# Nanobody design against a BsuBI/PstI family type II restriction endonuclease from Pseudomonadota

Target sequence: MSVVEADKDLSDLILADLGPADPLIVFMEVVATDGPISQRRQDALYARTDAAGFNRSQVAFVTAYQDRSAAGFRKTLSELAWDSFAWFTSEPHNIVQLKDGSEKVQFLTDFI

Starting nanobody, numbered sequentially like the target: EVQLVESGGGLVQAGGSLRLSCVASGIGARLYIMAWYRQPPGNERDWVATIYKSLISYADSVKGRFTVSRDNAKNTLYLQMNSLEPEDTATYYCWDLVRNIWGQGTLVTVSS

Computed backbone of the complex, before any changes:
Amino acid sequence: MSVVEADKDLSDLILADLGPADPLIVFMEVVATDGPISQRRQDALYARTDAAGFNRSQVAFVTAYQDRSAAGFRKTLSELAWDSFAWFTSEPHNIVQLKDGSEKVQFLTDFI
Amino acid sequence: EVQLVESGGGLVQAGGSLRLSCVASGIGARLYIMAWYRQPPGNERDWVATIYKSLISYADSVKGRFTVSRDNAKNTLYLQMNSLEPEDTATYYCWDLVRNIWGQGTLVTVSS
């Protein structure tokens, strides 16, 4: 895995796994300084990675928070883009995805 | 290739203080997302603290006693440990989450 520096015009930190078969680009932003990665922000970054020739499956978006129970996460949860991630310094091995389930599950009873 | 080396461990009486250092060295050695973990004798590694930009989190067992900080000019992560207790006895490791590399550890022993 190779680490790519943050592009000050794009994001706080850009991580790239530049393996020969499966590159992965991760845009990571701190909520306190940049706000959450909203749908508008995600769409803008996708437009740039599309122009650079990446498939959207090769791109991930992460908003960094201090803690899952803190007000900052609760206040911004509704602003997070679908299919983006939330990550927390209080549990650095865990990650949460706001997954769009519309392709697989339409109703809560589908889980039963 | 980046390497992490911890130092500053040793024997200290309960109530005492120690400051641990973790130096990142090698080409491209910059601190991104960093954490401290500790492994008590005969136990698993436990999370201690995480630092990413302005986001800082501590395990409940160390809040108010331990302070994580860093000096980006020196590529060095610190852990200031105050009011040490015998339960703090462990090998302390720094972790670079982005590169997924660990230091070799530094032993802290707190005597009654």
């Amino acid at each position: 895995m190779s680490v790519v520096e943050a592009d000050k015009d794009l994001s706080d930190l850009i991580l790239a796994d530049l393996g020969p078969a499966d590159p992965l680009i991760v845009f990571m932003e701190v909520v306190a300084t940049d706000g959450p990665i909203s749908q508008r922000r995600q769409d803008a970054l996708y437009a740039r990675t599309d122009a650079a020739g990446f498939n959207r499956s090769q791109v991930a978006f992460v908003t960094a928070y201090q803690d899952r129970s803190a007000a900052g996460f609760r206040k911004t949860l509704s602003e997070l883009a679908w299919d983006s991630f939330a990550w927390f310094t209080s549990e650095p091995h865990n990650i949460v995805q706001l997954k769009d389930g519309s392709e697989k599950v339409q109703f809560l009873t589908d889980f039963i | 290739e980046v390497q992490l080396v911890e130092s500053g461990g040793g024997l200290v009486q309960a109530g005492g203080s120690l400051r641990l250092s973790c130096v990142a060295s090698g080409i491209g050695a910059r601190l991104y997302i960093m954490a401290w973990y500790r492994q008590p004798p005969g136990n698993e590694r436990d999370w201690v603290a995480t630092i990413y930009k302005s986001l800082i989190s501590y395990a409940d067992s160390v809040k108010g006693r331990f302070t994580v900080s860093r000096d980006n000019a020196k590529n060095t992560l610190y852990l200031q440990m105050n009011s040490l207790e015998p339960e703090d006895t462990a090998t302390y490791y720094c972790w670079d989450l982005v590169r997924n590399i660990w230091g070799q550890g530094t032993l802290v022993t707190v005597s009654s």

All structures and outcomes here are computed predictions that have not been checked by measurement.

## 1. S57L/L97V

The complex bearing S57L/L97V is predicted to be far looser than with the template, meaning the best design so far, here the starting nanobody. In CDR2, the binder's Ser57 hydrogen-bonds to the target's Thr89 and to the backbone of Gln66 and Ser90. In CDR3, Leu97 rests against the target's Trp87 and Pro92. Leucine cannot make serine's side-chain bonds, and valine has less reach than leucine. The mutant has no reliable placement on the target, and either swap could be responsible.

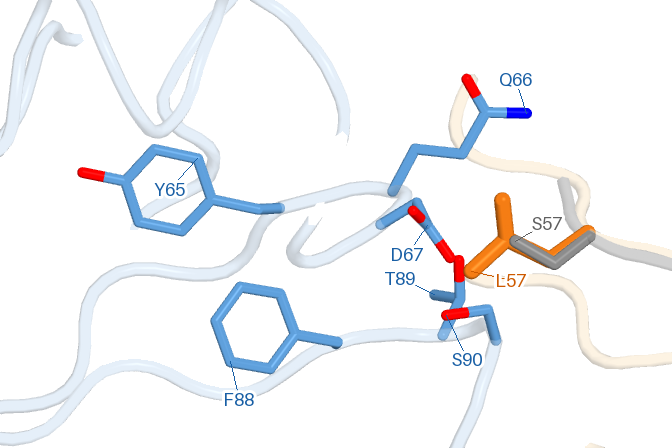
S57L laid onto the template's pose near the target's Gln66, Thr89 and Ser90, with the old side chain gray, the new one orange and target residues blue. Here and below, any dashes link polar atoms that lie close in one sampled model; the text goes by what most predictions agree on, which may be fewer bonds.

## 2. S57G

Binding under S57G is predicted to be severely impaired. Glycine removes the hydroxyl that the binder presents to the target's Gln66, Thr89 and Ser90, and no dependable binding geometry remains. Since glycine adds no bulk, crowding is an unlikely cause. The lost hydrogen bonds probably matter, perhaps along with a more flexible backbone. The template keeps Ser57.

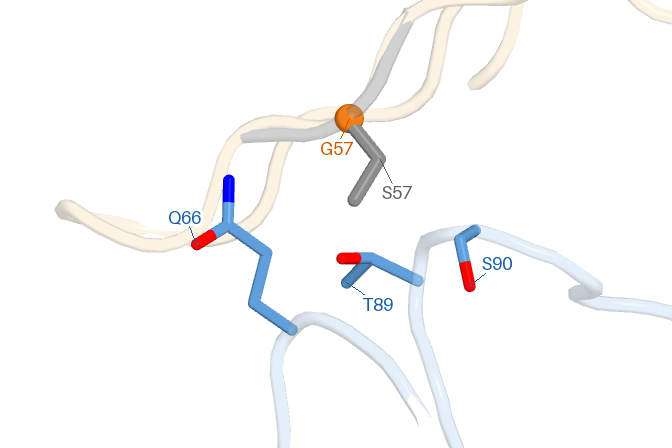
S57G laid onto the template's pose beside the target's Gln66, Thr89 and Ser90.

## 3. I33Y/T50I

The I33Y/T50I mutant is expected to bind much more weakly than the template. The binder's Ile33, in CDR1, lies against the target's Met28 and Trp87. Thr50, in CDR2, touches the target's Trp87 and Thr89 and hydrogen-bonds to the Thr89 backbone. Tyrosine may be too large for the first site, while isoleucine removes the hydroxyl at the second. The mutant's position is too uncertain to tell these effects apart, and both swaps are dropped.

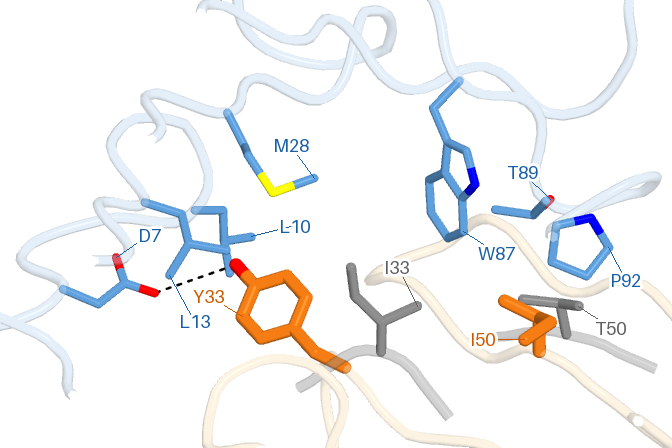
I33Y/T50I with the target's Met28, Trp87, Thr89 and Pro92.

## 4. I33A

The binder with I33A is predicted to outbind the template. Ala33 still touches the target's Trp87 but no longer reaches Met28. Next door, the binder's Tyr32 gains contact with the target's Ile14. Elsewhere, Ser57 loses its bond to the Gln66 backbone, Leu97 leaves the target's Pro92, and Val98 leaves its Val3.

An improvement despite these losses suggests that isoleucine is too bulky here and that a methyl group lets the loops settle more comfortably against the target's strands. I33A becomes the template.

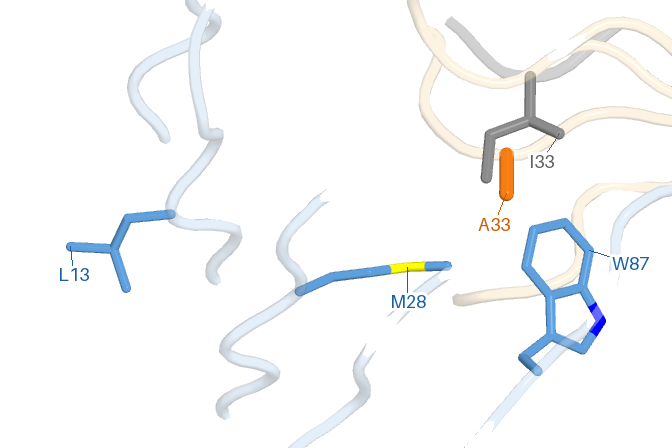
I33A beside the target's Leu13, Met28 and Trp87.

## 5. R99L

With R99L, predicted affinity is about level with the template's. The binder's Arg99, in CDR3, only grazes the target's Leu18, and leucine likewise just brushes Ala16 and Leu18. Neither side chain seems engaged enough for the change from charged to hydrophobic to matter. Arg99 stays.

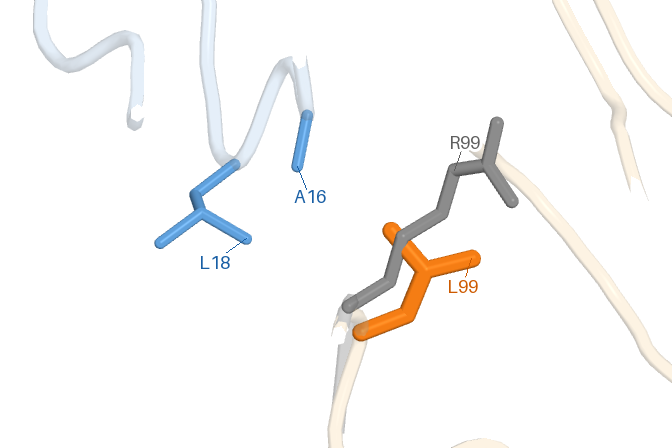
R99L near the target's Ala16 and Leu18.

## 6. Y32V/S57F

Given Y32V/S57F, the model would expect greatly diminished binding. The template's Tyr32 leans on the target's Ile14, while Ser57 hydrogen-bonds to Gln66, Thr89 and the Ser90 backbone. Valine shortens the first side chain, and phenylalanine puts a large nonpolar ring in place of the second. No convincing complex emerges. Losing serine could be enough, as with S57G, so little can be concluded about Val32. Neither swap is kept.

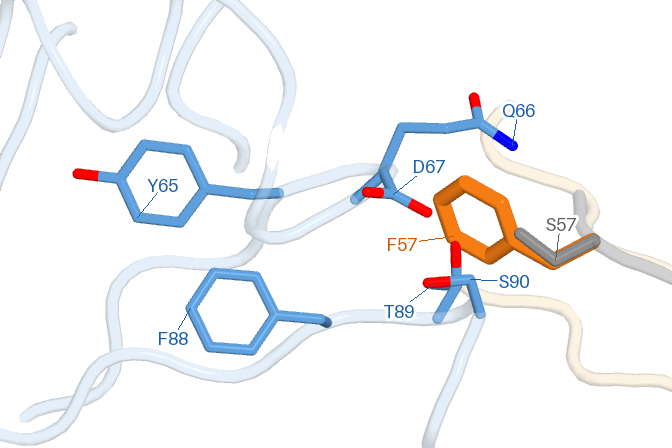
S57F laid onto the template's pose among the target's Tyr65, Gln66, Thr89 and Ser90.

## 7. W95S

The complex bearing W95S is predicted to be about as tight as the template's. The binder's Trp95, at the base of CDR3, covers the target's Pro92 and His93, whereas serine makes no lasting contact. The binder also loses the hydrogen bond from Tyr37 to His93 and the contact of Tyr52 with Trp87. In exchange, its Tyr32, Leu55 and Arg99 meet the target's Asp12, Gln66 and Ile14, respectively. Either the tryptophan contributes little or these gains offset its loss. The template is unchanged.

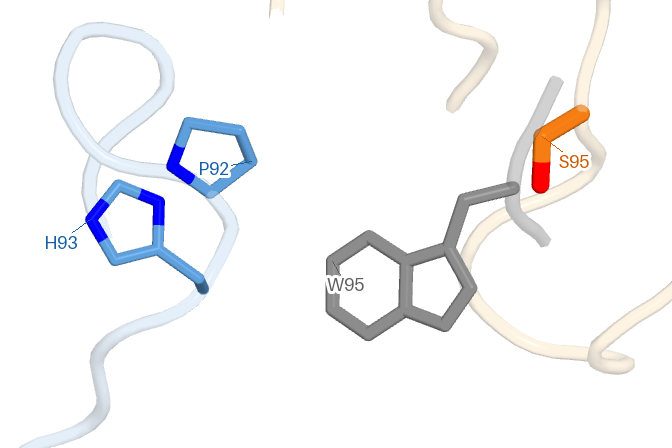
W95S facing the target's Pro92 and His93.

## 8. L55H/S57Y

Binding under L55H/S57Y is expected to be badly impaired. The binder's Leu55, in CDR2, nestles among the target's Val30, Ala64, Tyr65 and Thr89, a largely nonpolar setting that may suit histidine less well. Tyrosine at 57 has a hydroxyl, but probably holds it too far out to reproduce serine's bonds around the target's Thr89 and Ser90. The mutant cannot be placed with confidence, so the cost of each swap is unknown and both are discarded.

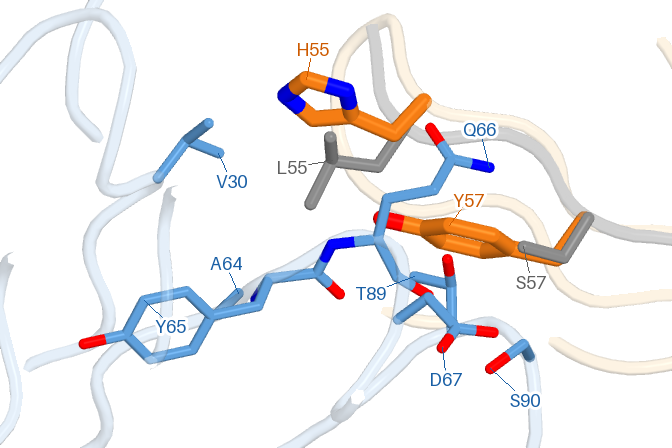
L55H/S57Y laid onto the template's pose near the target's Val30, Ala64, Tyr65, Thr89 and Ser90.

## 9. I56H/S57Y

The I56H/S57Y mutant is predicted to show far weaker binding than the template. The binder's Ile56 hydrogen-bonds to the target's Gln66 through its backbone, which histidine could in principle also do. That makes the replacement of Ser57, with its short-range bonds, the stronger suspect, although the pairing does not prove it. Again there is no trustworthy arrangement of the two proteins, and the template stands.

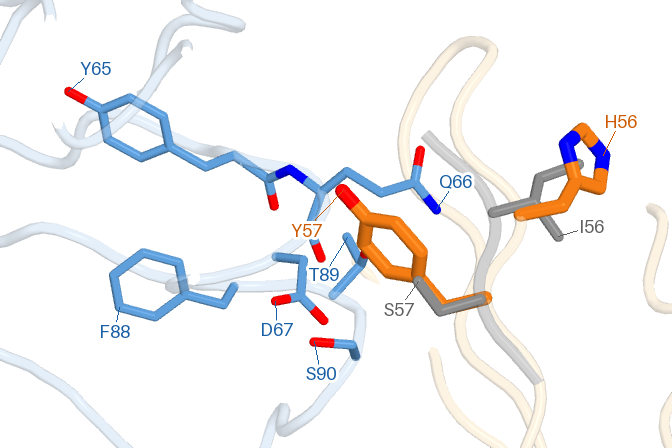
I56H/S57Y laid onto the template's pose near the target's Gln66, Thr89 and Ser90.

## 10. S54N

The binder with S54N is predicted to roughly match the template. Its Ser54, in CDR2, has no persistent partner on the target, and asparagine only skims the target's Val30. Both polar side chains seem too short to engage the surface usefully from here. The swap is not carried forward.

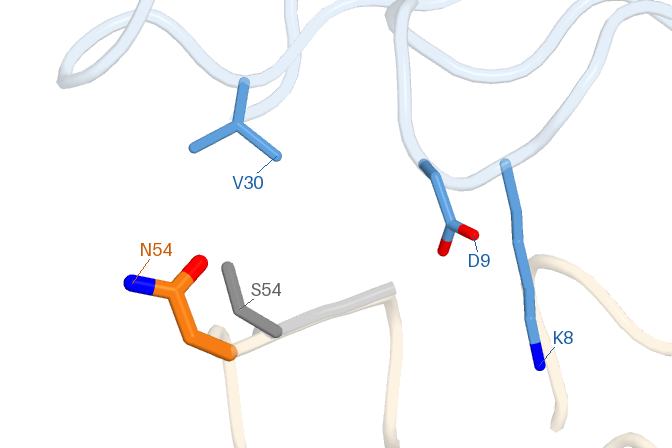
S54N near the target's Lys8, Asp9 and Val30.

## 11. S54R/L97P

With S54R/L97P, predicted affinity rises above the template's. Where serine had no stable contact, the binder's Arg54 reaches a target helix, lying against Ala32 and hydrogen-bonding to Thr33. In CDR3, proline trades leucine's contact with the target's Trp87 for a faint touch on Trp87 and Pro92. The binder's Tyr32 also picks up the target's Asp12, and Val98 picks up Met28.

Arginine's length plausibly extends the interface, while proline's rigid ring may shape CDR3 so that Val98 fits better. The benefit cannot be assigned to either swap alone. Both enter the template.

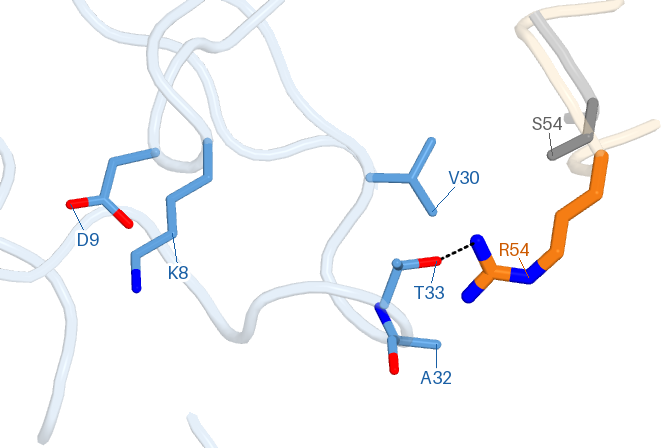
S54R with the target's Val30, Ala32 and Thr33.

## 12. W95T

Given W95T, the model would expect essentially unaltered binding. Like serine, threonine gives up the contacts of the binder's Trp95 with the target's Pro92 and His93 and forms no stable replacements. The binder's Arg54 leaves the target's Ala32 and gains a hydrogen bond to the Val31 backbone. With both small residues tolerated, the large ring appears dispensable, but removing it brings no advantage and Trp95 stays.

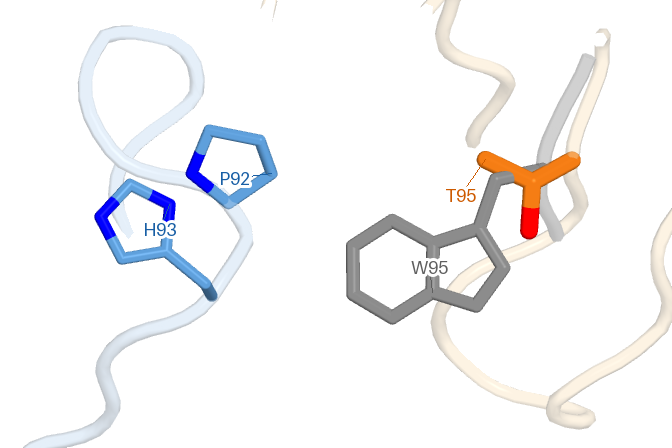
W95T opposite the target's Pro92 and His93.

## 13. P97Y/V98D

The complex bearing P97Y/V98D is expected to be much looser than the template's. The binder's Pro97 lightly touches the target's Trp87 and Pro92, and Val98 sits on a hydrophobic patch formed by the target's Ile14, Val26 and Met28. Aspartate would bring a charge onto that patch, while tyrosine adds bulk and removes proline's backbone constraint. Either could explain why the mutant finds no well-defined position. Both swaps are dropped.

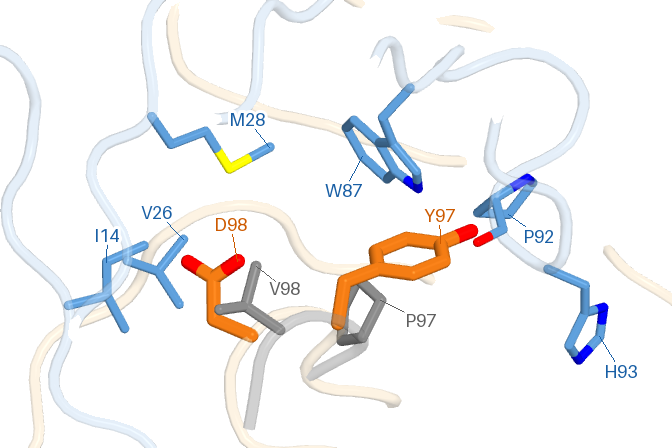
P97Y/V98D laid onto the template's pose near the target's Ile14, Val26, Met28, Trp87 and Pro92.

## 14. Y52K/S57M

Binding under Y52K/S57M is predicted to be strongly impaired. The binder's Tyr52, in CDR2, fits against the target's Asp12, Met28, Glu29, Val30, Ala64 and Trp87, and hydrogen-bonds to Asp12 and the Met28 backbone. Lysine might pair with an acidic residue but lacks the ring's broad face. Methionine cannot reproduce the bonds from Ser57 to the target's Thr89 and Ser90. With no credible placement and serine also gone, the cost of Y52K itself is unresolved. The template is retained.

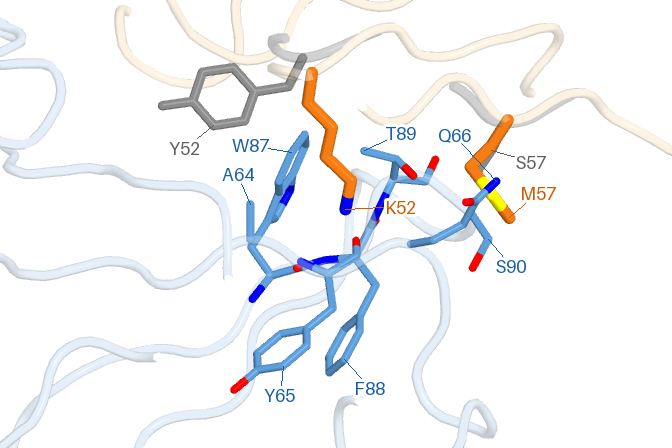
Y52K/S57M laid onto the template's pose near the target's Ala64, Trp87, Thr89 and Ser90.

## 15. L55H/V98L

The L55H/V98L mutant is predicted to bind more weakly than the template. The binder's His55 keeps leucine's contacts with the target's Val30, Tyr65 and Thr89 and forms a hydrogen bond to Gln66, but loses Ala64. Leu98 still meets the target's Ile14 and Met28 but misses Val26. The new bond apparently does not make up for a poorer nonpolar fit at one or both sites. Neither swap is adopted.

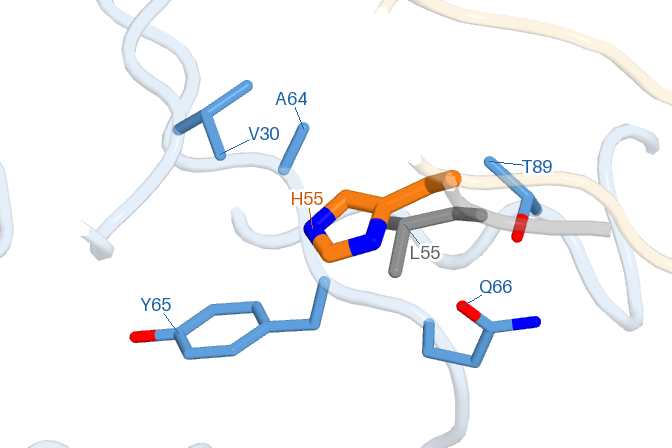
L55H among the target's Val30, Ala64, Tyr65, Gln66 and Thr89.

## 16. V98I

The binder with V98I is expected to perform on par with the template. Isoleucine keeps valine's branched, nonpolar character and its contacts with the target's Ile14 and Met28. Contact with Val26 is lost, as is that between the binder's Arg54 and the target's Ala32. Leu98 touches the same residues as Ile98, which hints that histidine was the costlier half of L55H/V98L, though leucine's shape differs. Val98 stays.

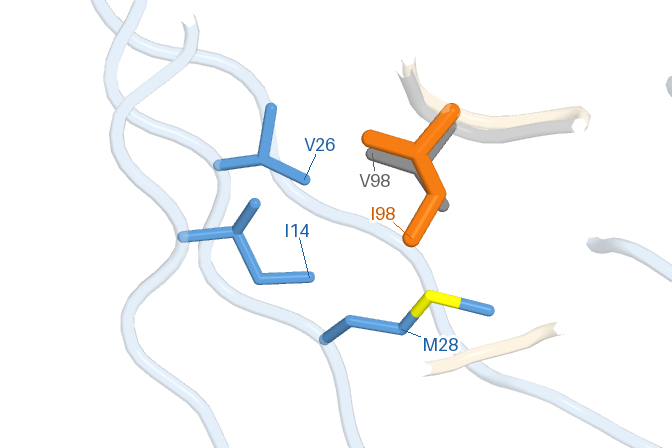
V98I beside the target's Ile14, Val26 and Met28.

## 17. K53M/V98Y

With K53M/V98Y, predicted affinity falls below the template's. In CDR2, methionine preserves the contact of the binder's Lys53 with the target's Val30 but cannot form its salt bridge to Asp12. Tyr98 keeps the target's Ile14 and Val26, leaves Met28, and extends to Leu15 and Ala16, hydrogen-bonding to their backbone. The binder's Tyr37 and Arg54 lose the target's Pro92 and Ala32, respectively.

The missing salt bridge may outweigh tyrosine's new contacts, or the ring itself may displace the binder. Both swaps are left out.

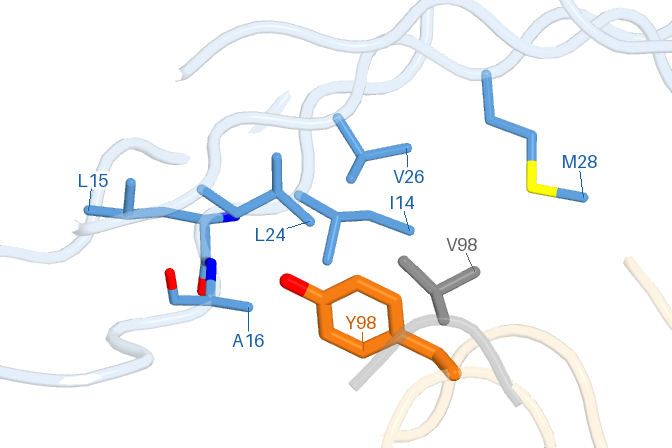
V98Y with the target's Ile14, Leu15, Ala16, Val26 and Met28.

## 18. A33I

Given A33I, the model would expect sharply diminished binding. Restoring the binder's original isoleucine adds the target's Met28 to alanine's contact with Trp87. However, the binder's Tyr32 moves from the target's Asp12 and Ile14 to Val3 and Glu5, Arg30 forms a salt bridge with Glu5, and Tyr37 loses the target's Pro92. The extra bulk seems to push CDR1 away from its preferred site, in agreement with the earlier gain from I33A. Ala33 is kept.

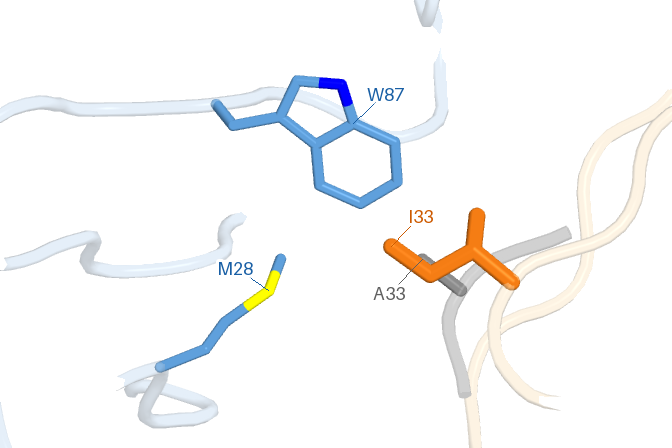
A33I against the target's Met28 and Trp87.

## The resulting design

The best design carries I33A/S54R/L97P. It is predicted to bind far better than the starting nanobody, and its interface is modelled with confidence.

Final sequence: EVQLVESGGGLVQAGGSLRLSCVASGIGARLYAMAWYRQPPGNERDWVATIYKRLISYADSVKGRFTVSRDNAKNTLYLQMNSLEPEDTATYYCWDPVRNIWGQGTLVTVSS

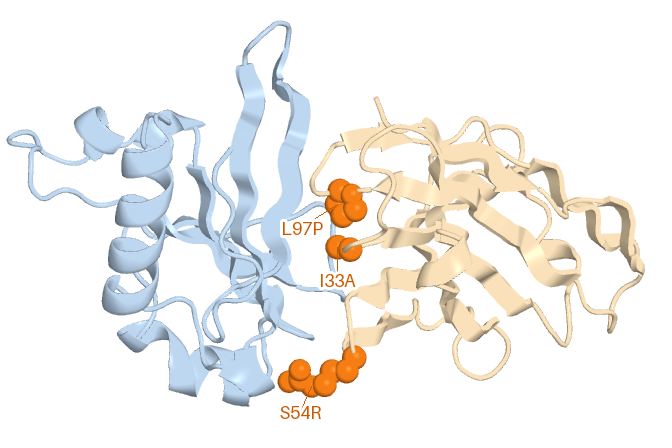
The final complex, with the target pale blue, the binder pale orange and the side chains that differ from the start as orange spheres.

## What this target wants from a binder

The predictions favor an interface centered on CDR2. The binder's Ser57 supplies a small hydroxyl to the target's Thr89 and Ser90. Every mutant that replaces it fares far worse, although only glycine is tested alone. Thr50 bonds to the target's Thr89 backbone, Tyr52 spreads an aromatic ring across Met28, Val30 and Trp87, and Leu55 fills the nonpolar site by Ala64 and Tyr65. These three look worth keeping, but they are changed only in pairs with other swaps.

In CDR1, the clearest predicted preference is for alanine over isoleucine at position 33, facing the target's Trp87. This appears to let the binder's Tyr32 rest on the target's Asp12 and Ile14. The binder's positively charged Arg30 and Lys53 both pair with that Asp12.

In CDR3, the predictions favor a compact hydrophobic residue at 98, valine or isoleucine, against the target's Ile14 and Met28. Pro97 is favored in combination with the long Arg54, which reaches the target's Ala32 and Thr33. Positions 95 and 99 tolerate the swaps tried without gaining from them.

The predictions argue most firmly against replacing Ser57 or enlarging Ala33, and more tentatively against a charge at 98, histidine at 55 or loss of the charge at 53.